User: The target is a HEPN domain-containing protein from Hyphomicrobiales: MEWPLRVDSEPLVEPRTLGRDQLLKLAQEHFQHRFPSAQRALISAVSNKSKIADDIEWSKDTAFALHQAVEQAYSSVLLTLKNYGPPSHNLRFLRGLAEELDRRLVEAWPNDQQRFVSWFNTINEAYVKARYSKHYQISEEALSFLVERMQVLHALVKTVCEDHLARLGDETQDKL

The starting antibody Fv, numbered sequentially along each chain, is: VH: EVQLQESGPSLVKPSQTLSLTCSVTGVSIELLKRNWIRKFPGNKFEYMGYIIGVIIPRYNPSLKSRISFTRDTSKNQFYLKLNSVTTEDTATYYCAIGPAAIWGAGTTVTVSS VL: DVVMTQSPVSLPVSLGDQASISCRSSQSLVKYNGHIYLHWFLQKPGQSPKLLIYKVSNRASGVPDRFSGSGSGTDFTFKISRVEAEDLGVYFCFQGQNGIYTFGGGTKLEIK

Predicted starting complex, target first:
């Protein structure tokens, strides 16, 4: 996971070359593979967070796992809906792409206080800085907020992907 | 020609599990959306949910704790289980494929003592 | 939950008349991939439901062109240009926008 993510700015297969059954199967396979990875990363983050009382440096491991939980969640959306796996660890970039596909995802990240925006930016930096910077810091308040928002994000991603699969399933009527 | 037929008990006692089978001929169900729908008196349809592809069921939230869908593609069949039934589960039960494009004839299930 | 409301409940007609049935949703049905997942079916007494129109305006296989559908947002219409005896029964709209279908209450098409 750490090195390197697949560098690919193009879909693996263009939609016009696939039949409806093939598109459904591909979308389902992406969802079944990637979404559980996002959920395992969140489980790891919660486990890491429980160790912070024993050693504050676990806050960095928690932040890194949360970064992966967000990245894999947005990758689930992009792969399931568009067969698109961009080579990026930038959560703001991935978020923008995913929210363009389904605006319900906007609800995961409140922006009515500057600290919420700042905490998203802090987790966005975790991929590099939590592993390599002695100056990276993230408060327990921020981690608790992010874990809660991550649960909201994963529920929204699941709904968005499942709705897409259901709509693709409705596209098989011409075969009947 | 594609045909669907529901089968199972016509009478089930309260608290028991209702089990129904949808048998499909004329098309393979493997990659199709497979639906369960029931009709209450007064022309009130309720969607119970679907299973699509090989392993993704989605249930109406009102039934989520009591309902499960399975299938057997070698028999070209898919199945409904509804646990802990009450008299309010009395309905005609239909299976359907695609966007409810082709329906079975329906089977009436009565829940009573 | 998206609530679907049909009107009228009963629609008496003479053979050859035009028939029009309204379906309204409690929430706007939005486009996904250029489509709105609003559908229509007919159930005749003692028979299986039959899909007629899918995704607002597309006729299902074998459905005559006298049947049509239109609409967007919250308001949808189903029309029969010239009613025939074989068209009698109860018509339903339903939506699949979020994977869990919800159904209208039905409109009974019957002879005056």
């Amino acid at each position: 996971m750490e090195w390197p993510l697949r560098v690919d700015s193009e879909p693996l297969v263009e939609p016009r070359t696939l039949g409806r059954d093939q598109l459904l199967k591909l979308a389902q396979e992406h969802f079944q593979h990637r979404f559980p990875s996002a959920q395992r990363a969140l489980i790891s983050a919660v486990s890491n967070k429980s160790k912070i009382a024993d050693d504050i440096e676990w806050s960095k491991d928690t932040a890194f796992a949360l970064h992966q939980a967000v990245e894999q969640a947005y990758s689930s959306v992009l792969l399931t809906l568009k067969n698109y796996g961009p080579p990026s660890h930038n959560l703001r970039f991935l978020r923008g792409l995913a929210e363009e596909l389904d605006r319900r995802l906007v609800e995961a990240w409140p922006n009515d206080q500057q600290r919420f925006v700042s905490w998203f930016n802090t987790i966005n930096e975790a991929y590099v800085k939590a592993r390599y910077s002695k100056h990276y810091q993230i408060s327990e308040e921020a981690l608790s907020f992010l874990v809660e928002r991550m649960q909201v994000l994963h529920a929204l991603v699941k709904t968005v992907c499942e709705d897409h699969l259901a709509r693709l399933g409705d596209e098989t009527q011409d075969k009947l | 020609e594609v045909q669907l037929q529901e089968s199972g008990p016509s009478l089930v006692k309260p608290s028991q599990t209702l089990s129904l089978t949808c048998s499909v001929t004329g098309v393979s169900i493997e990659l199709l959306k497979r639906n369960w729908i029931r009709k209450f008196p007064g022309n009130k349809f309720e969607y119970m949910g679907y299973i699509i592809g090989v392993i993704i069921p989605r249930y109406n939230p009102s039934l989520k704790s009591r309902i499960s869908f399975t299938r057997d593609t070698s028999k070209n069949q898919f199945y409904l289980k509804l646990n802990s039934v009450t008299t309010e589960d009395t309905a005609t039960y239909y299976c359907a494929i695609g966007p409810a494009a082709i329906w079975g004839a329906g089977t009436t299930v009565t829940v009573s003592s | 939950d998206v609530v679907m409301t049909q009107s009228p409940v009963s629609l008496p007609v003479s053979l050859g008349d035009q028939a029009s049935i309204s379906c309204r949703s409690s929430q706007s049905l939005v486009k996904y991939n250029g489509h709105i997942y609003l559908h229509w079916f007919l159930q005749k007494p003692g028979q299986s439901p039959k899909l007629l129109i899918y995704k607002v305006s597309n006729r299902a296989s074998g459905v005559p062109d006298r049947f049509s559908g239109s609409g967007s947002g919250t308001d949808f219409t189903f029309k029969i240009s010239r009613v025939e005896a074989e068209d009698l029964g109860v018509y339903f709209c339903f939506q699949g926008q979020n994977g869990i279908y919800t159904f209208g209450g039905g409109t009974k098409l019957e002879i005056k």

Reply: All structures and binding outcomes here are computed predictions, not measurements.

User: What do light-chain Y37F, K55L, G99L and Y101H do?

Reply: They are predicted to impair binding severely. No reliable pose emerges, but the edits remove groups that bonded to target acids: light-chain Tyr37 and Lys55 held Glu171, and light-chain Tyr101 held Asp170.

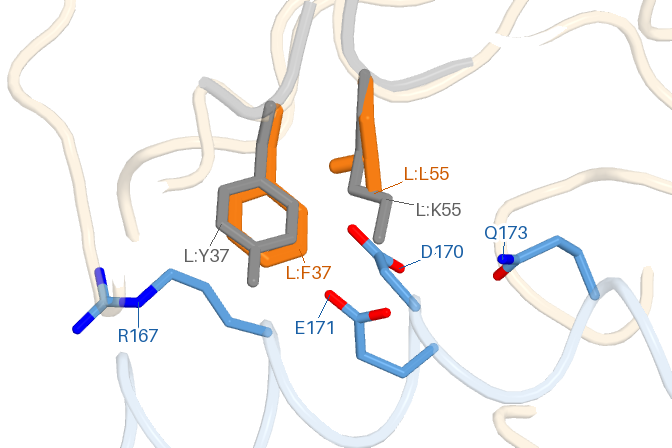
Light-chain Y37F and K55L overlaid on the earlier pose near target Glu171, with old side chains gray, new ones orange and target residues blue. Only one of the repeated predictions is pictured each time, with dashes for its possible hydrogen bonds; the discussion ignores those that don't recur across predictions.

User: What about heavy-chain L32M with light-chain K55Y, N98H and Y101H?

Reply: Predicted affinity rises, making this the best design so far. In CDR-L3, light-chain His98 trades packing against target Asp163 for a hydrogen bond to Arg104. Heavy-chain Met32 reaches target Gln173 as well as Leu176. These gains may outweigh the lost salt bridge to target Glu171 and hydrogen bond to Asp170.

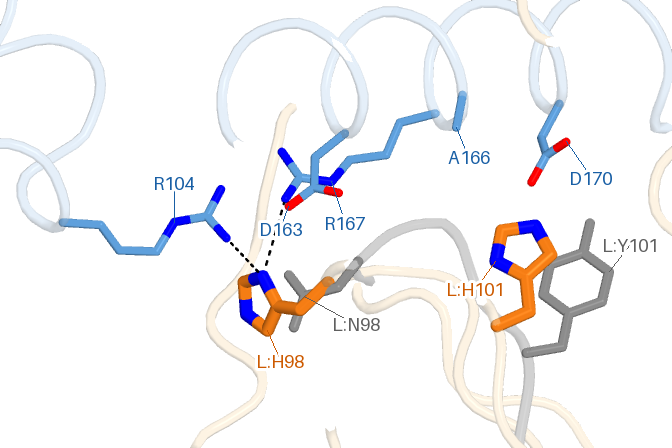
Light-chain N98H and Y101H near target Arg104, Asp163 and Asp170.

User: And adding heavy-chain V54I with light-chain N33D, H98N and G99L?

Reply: The calculation strongly disfavors this design and cannot place it reliably. It gives up the histidine that bonded to target Arg104, and leucine may crowd the spot where the light-chain Gly99 backbone bonded to target Asp163.

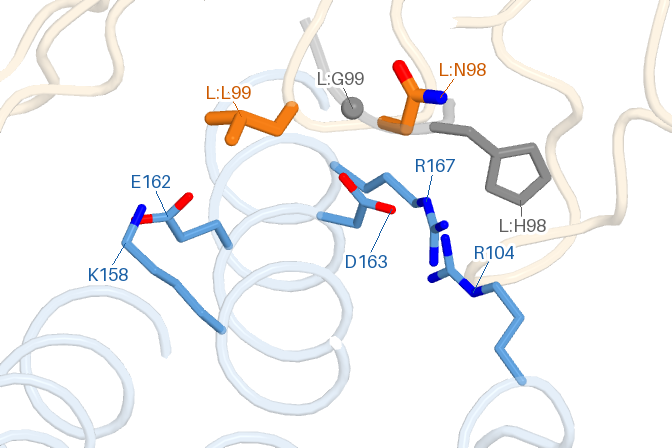
Light-chain H98N and G99L overlaid on the earlier pose near target Arg104 and Asp163.

User: How do heavy-chain L31S and M32V fare with light-chain H101Y?

Reply: They are predicted to improve binding and are carried forward. The restored light-chain Tyr101 lies against target Ala166 and hydrogen-bonds to Asp170, both of which histidine only grazed. In CDR-H1, heavy-chain Ser31 keeps the backbone bond to target Gln173, and heavy-chain Val32 still meets target Leu176. The tyrosine plausibly helps, but its effect is not isolated.

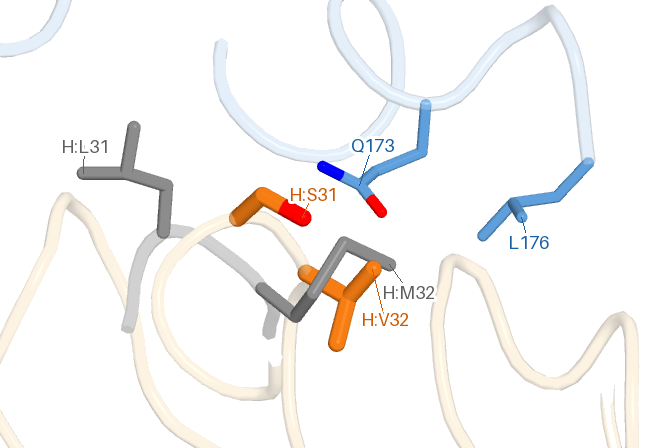
Heavy-chain M32V and L31S beside target Gln173 and Leu176.

User: What does heavy-chain R58H do alone?

Reply: Predicted affinity falls sharply, with no dependable pose. This CDR-H2 arginine formed salt bridges with target Glu162 and Asp163, which the shorter, mostly neutral histidine probably cannot replace.

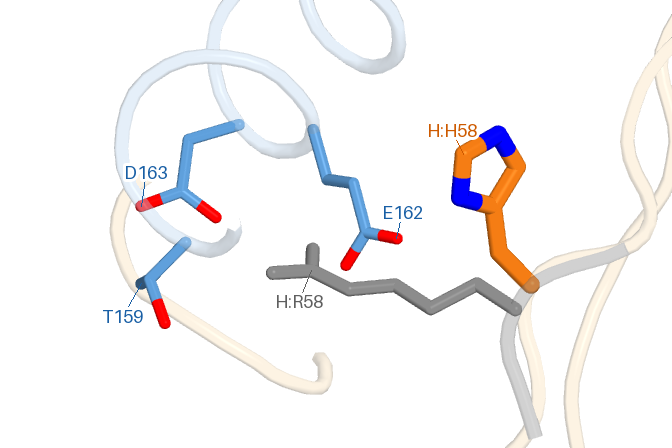
Heavy-chain R58H beside target Glu162 and Asp163.

User: What about heavy-chain V32D and I55L with light-chain Y37D?

Reply: They are predicted to destabilize the complex greatly, leaving its geometry uncertain. One aspartate replaces the valine against hydrophobic target Leu176. The other replaces the ring against target Arg167 and may repel Glu171.

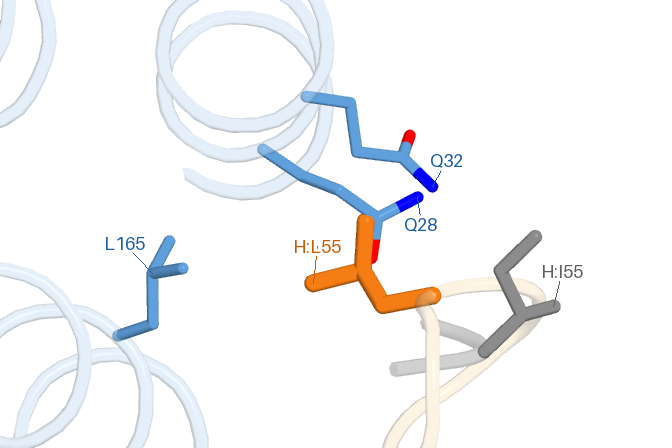
Heavy-chain I55L overlaid on the earlier pose near target Gln28 and Gln32.

User: And light-chain G96N?

Reply: It is computed to be highly unfavorable. The CDR-L3 glycine only brushed target Arg167 and Asp170, and asparagine merely brushes Asp170. Elsewhere, light-chain Tyr101 loses its packing against target Ala166, and heavy-chain Val54 its bond to target Gln28. A side chain here may disturb the wider fit.

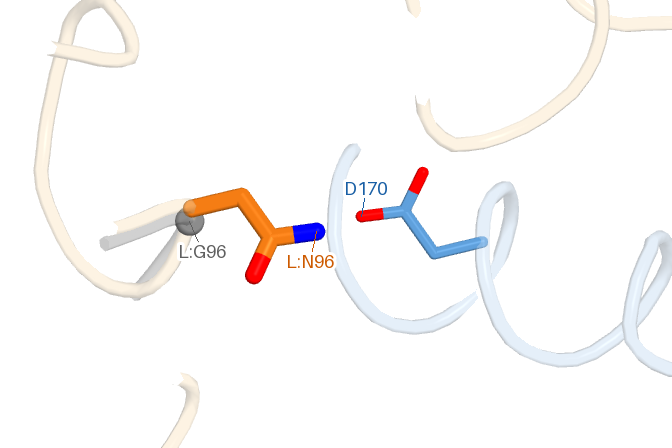
Light-chain G96N near target Asp170.

User: What happens with heavy-chain Y50T and I102V plus light-chain Y101L?

Reply: Predicted affinity falls. The pose shifts, and none of the new residues holds a consistent target contact. Leucine cannot supply the hydrogen bond from light-chain Tyr101 to target Asp170, which may account for part of the loss.

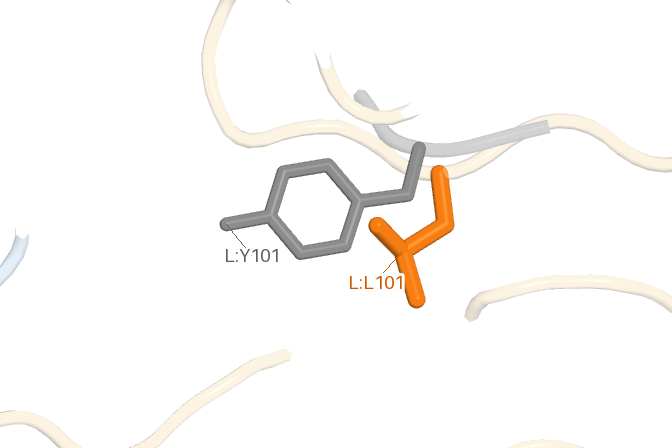
Light-chain Y101L, with the old binder overlaid on the new pose.

User: How about heavy-chain V32T and R58W with light-chain H98W?

Reply: These are strongly disfavored by the calculation, and no trustworthy pose results. Bulky tryptophans replace the arginine that paired with target Glu162 and Asp163 and the histidine that bonded to target Arg104. Both lost charge and crowding could contribute.

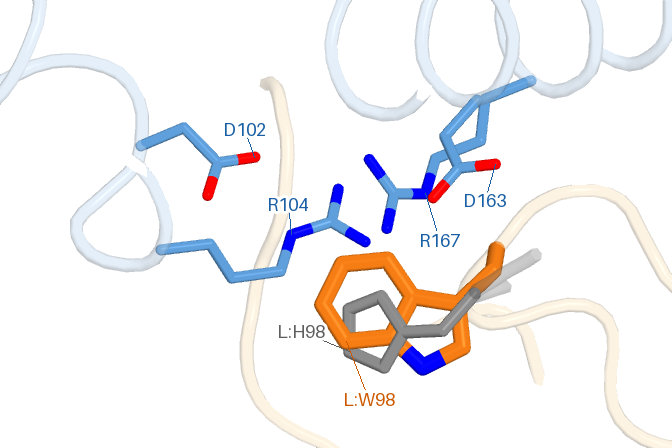
Light-chain H98W near target Arg104, Asp163 and Arg167.

User: What does light-chain H98N do by itself?

Reply: This reversion is predicted to impair binding. Asparagine again rests against target Asp163, and the hydrogen bond to Arg104 disappears. That suggests the histidine's bond is useful, although several heavy-chain contacts also rearrange.

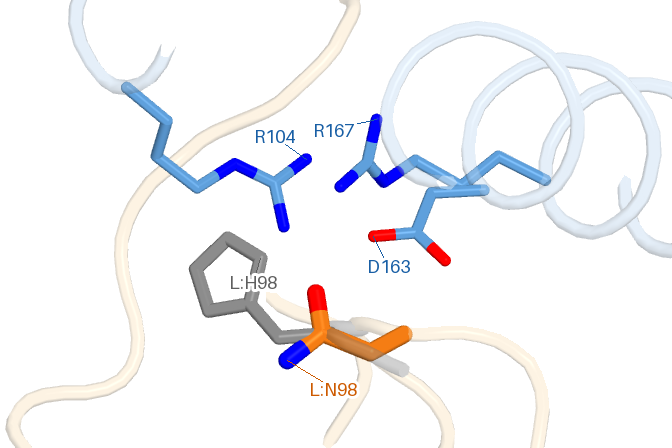
Light-chain H98N near target Arg104 and Asp163.

User: And light-chain G96D?

Reply: Predicted affinity drops steeply, with no credible pose. Aspartate may repel nearby target Asp170, but neutral asparagine also fares badly, so a need for glycine's size or flexibility better explains both.

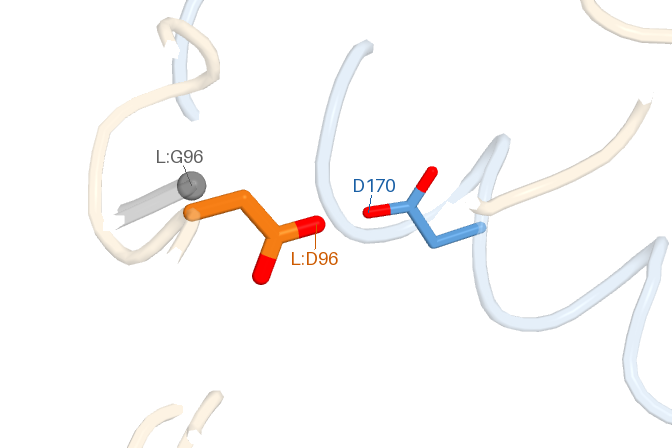
Light-chain G96D near target Asp170.

User: What of heavy-chain A101L with light-chain H35S, H98E and G99N?

Reply: The combination is computed to be very unfavorable. It changes the CDR-L3 residues that bonded to target Arg104 and Asp163, along with light contacts to target Leu176 and Glu171. Glutamate might suit Arg104 yet repel Asp163; without a reliable pose, the cause stays unresolved.

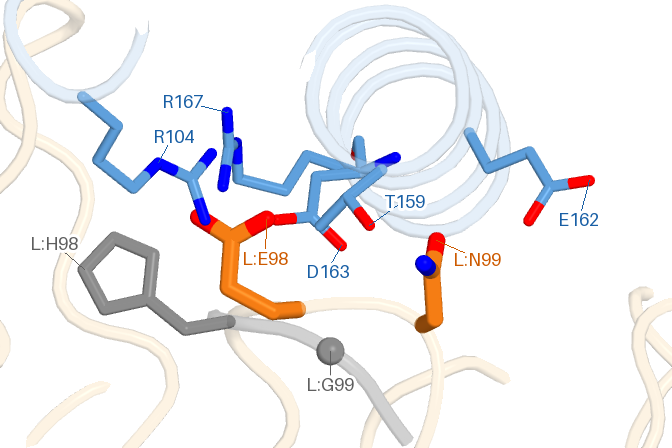
Light-chain H98E and G99N overlaid on the earlier pose near target Arg104 and Asp163.

User: How do heavy-chain Y50K and G53I fare with light-chain Y37A?

Reply: They are predicted to destabilize the complex severely, and its arrangement is unclear. Isoleucine may not fit where heavy-chain Gly53 skimmed target Leu24, Gln28 and Leu165. Alanine removes both the ring against target Arg167 and the hydroxyl bonded to Glu171.

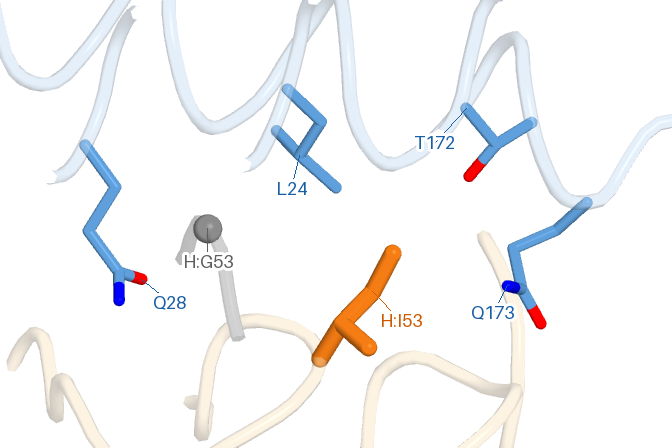
Heavy-chain G53I overlaid on the earlier pose near target Leu24 and Gln28.

User: What about light-chain G99K?

Reply: It is predicted to impair binding greatly, leaving no convincing pose. Glycine bonded to target Asp163 through its backbone. Lysine could complement that acid, but designs with leucine or asparagine here also fare poorly, suggesting the loop needs glycine's compactness or flexibility.

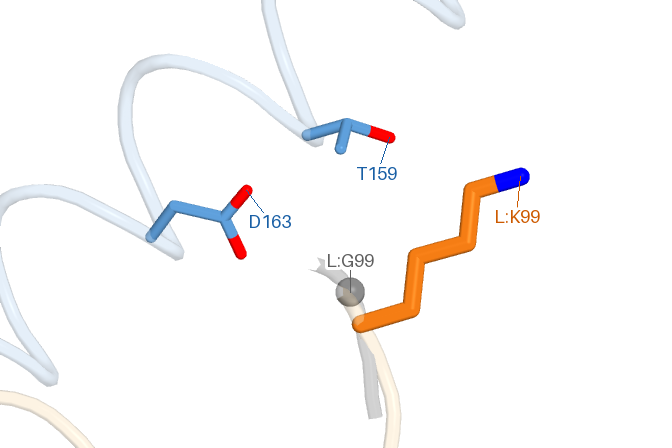
Light-chain G99K near target Thr159 and Asp163.

User: And heavy-chain I55T?

Reply: This CDR-H2 edit is predicted to stabilize the complex and is kept. Threonine, branched like isoleucine but carrying a hydroxyl, retains the backbone bond to target Gln28 and adds a side-chain hydrogen bond to it. Nearby, heavy-chain Gly53 gains a backbone-to-backbone bond with target Leu165, and heavy-chain Val54 settles against target Leu24.

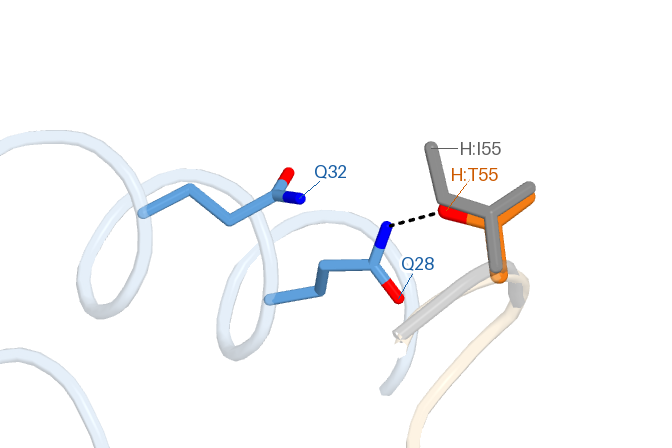
Heavy-chain I55T beside target Gln28 and Gln32.

User: Which design is best overall, and what does this target want?

Reply: The best carries heavy-chain L31S, L32V and I55T with light-chain K55Y and N98H. Its predicted binding is far better than the starting design's, with moderate confidence in the interface. Its sequence is: VH: EVQLQESGPSLVKPSQTLSLTCSVTGVSIESVKRNWIRKFPGNKFEYMGYIIGVTIPRYNPSLKSRISFTRDTSKNQFYLKLNSVTTEDTATYYCAIGPAAIWGAGTTVTVSS VL: DVVMTQSPVSLPVSLGDQASISCRSSQSLVKYNGHIYLHWFLQKPGQSPKLLIYYVSNRASGVPDRFSGSGSGTDFTFKISRVEAEDLGVYFCFQGQHGIYTFGGGTKLEIK

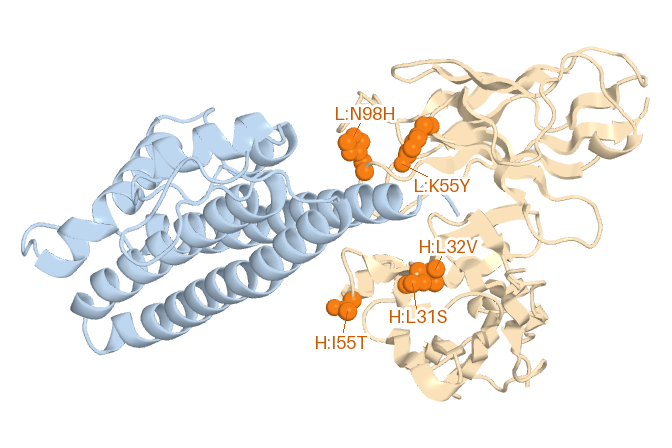
The final complex, with the target pale blue, the binder pale orange and side chains that differ from the start as orange spheres.

The predictions favor positive charges and hydrogen-bond donors along the target's acidic helix. Heavy-chain Arg58 pairs with target Glu162 and Asp163, heavy-chain Lys33 and light-chain Tyr101 with target Asp170, and light-chain Tyr37 with target Glu171. Single edits support that arginine, light-chain His98 facing target Arg104, and heavy-chain Thr55 facing target Gln28.

Hydrophobic side chains complete the modelled interface: heavy-chain Ile52 against target Leu165, heavy-chain Ile56 against target Phe31, and heavy-chain Val32 against target Leu176.

The predictions also favor keeping light-chain Gly96 and Gly99, even where a side chain's charge looks complementary. They disfavor replacing heavy-chain Arg58 and, on evidence from combined edits only, light-chain Tyr37.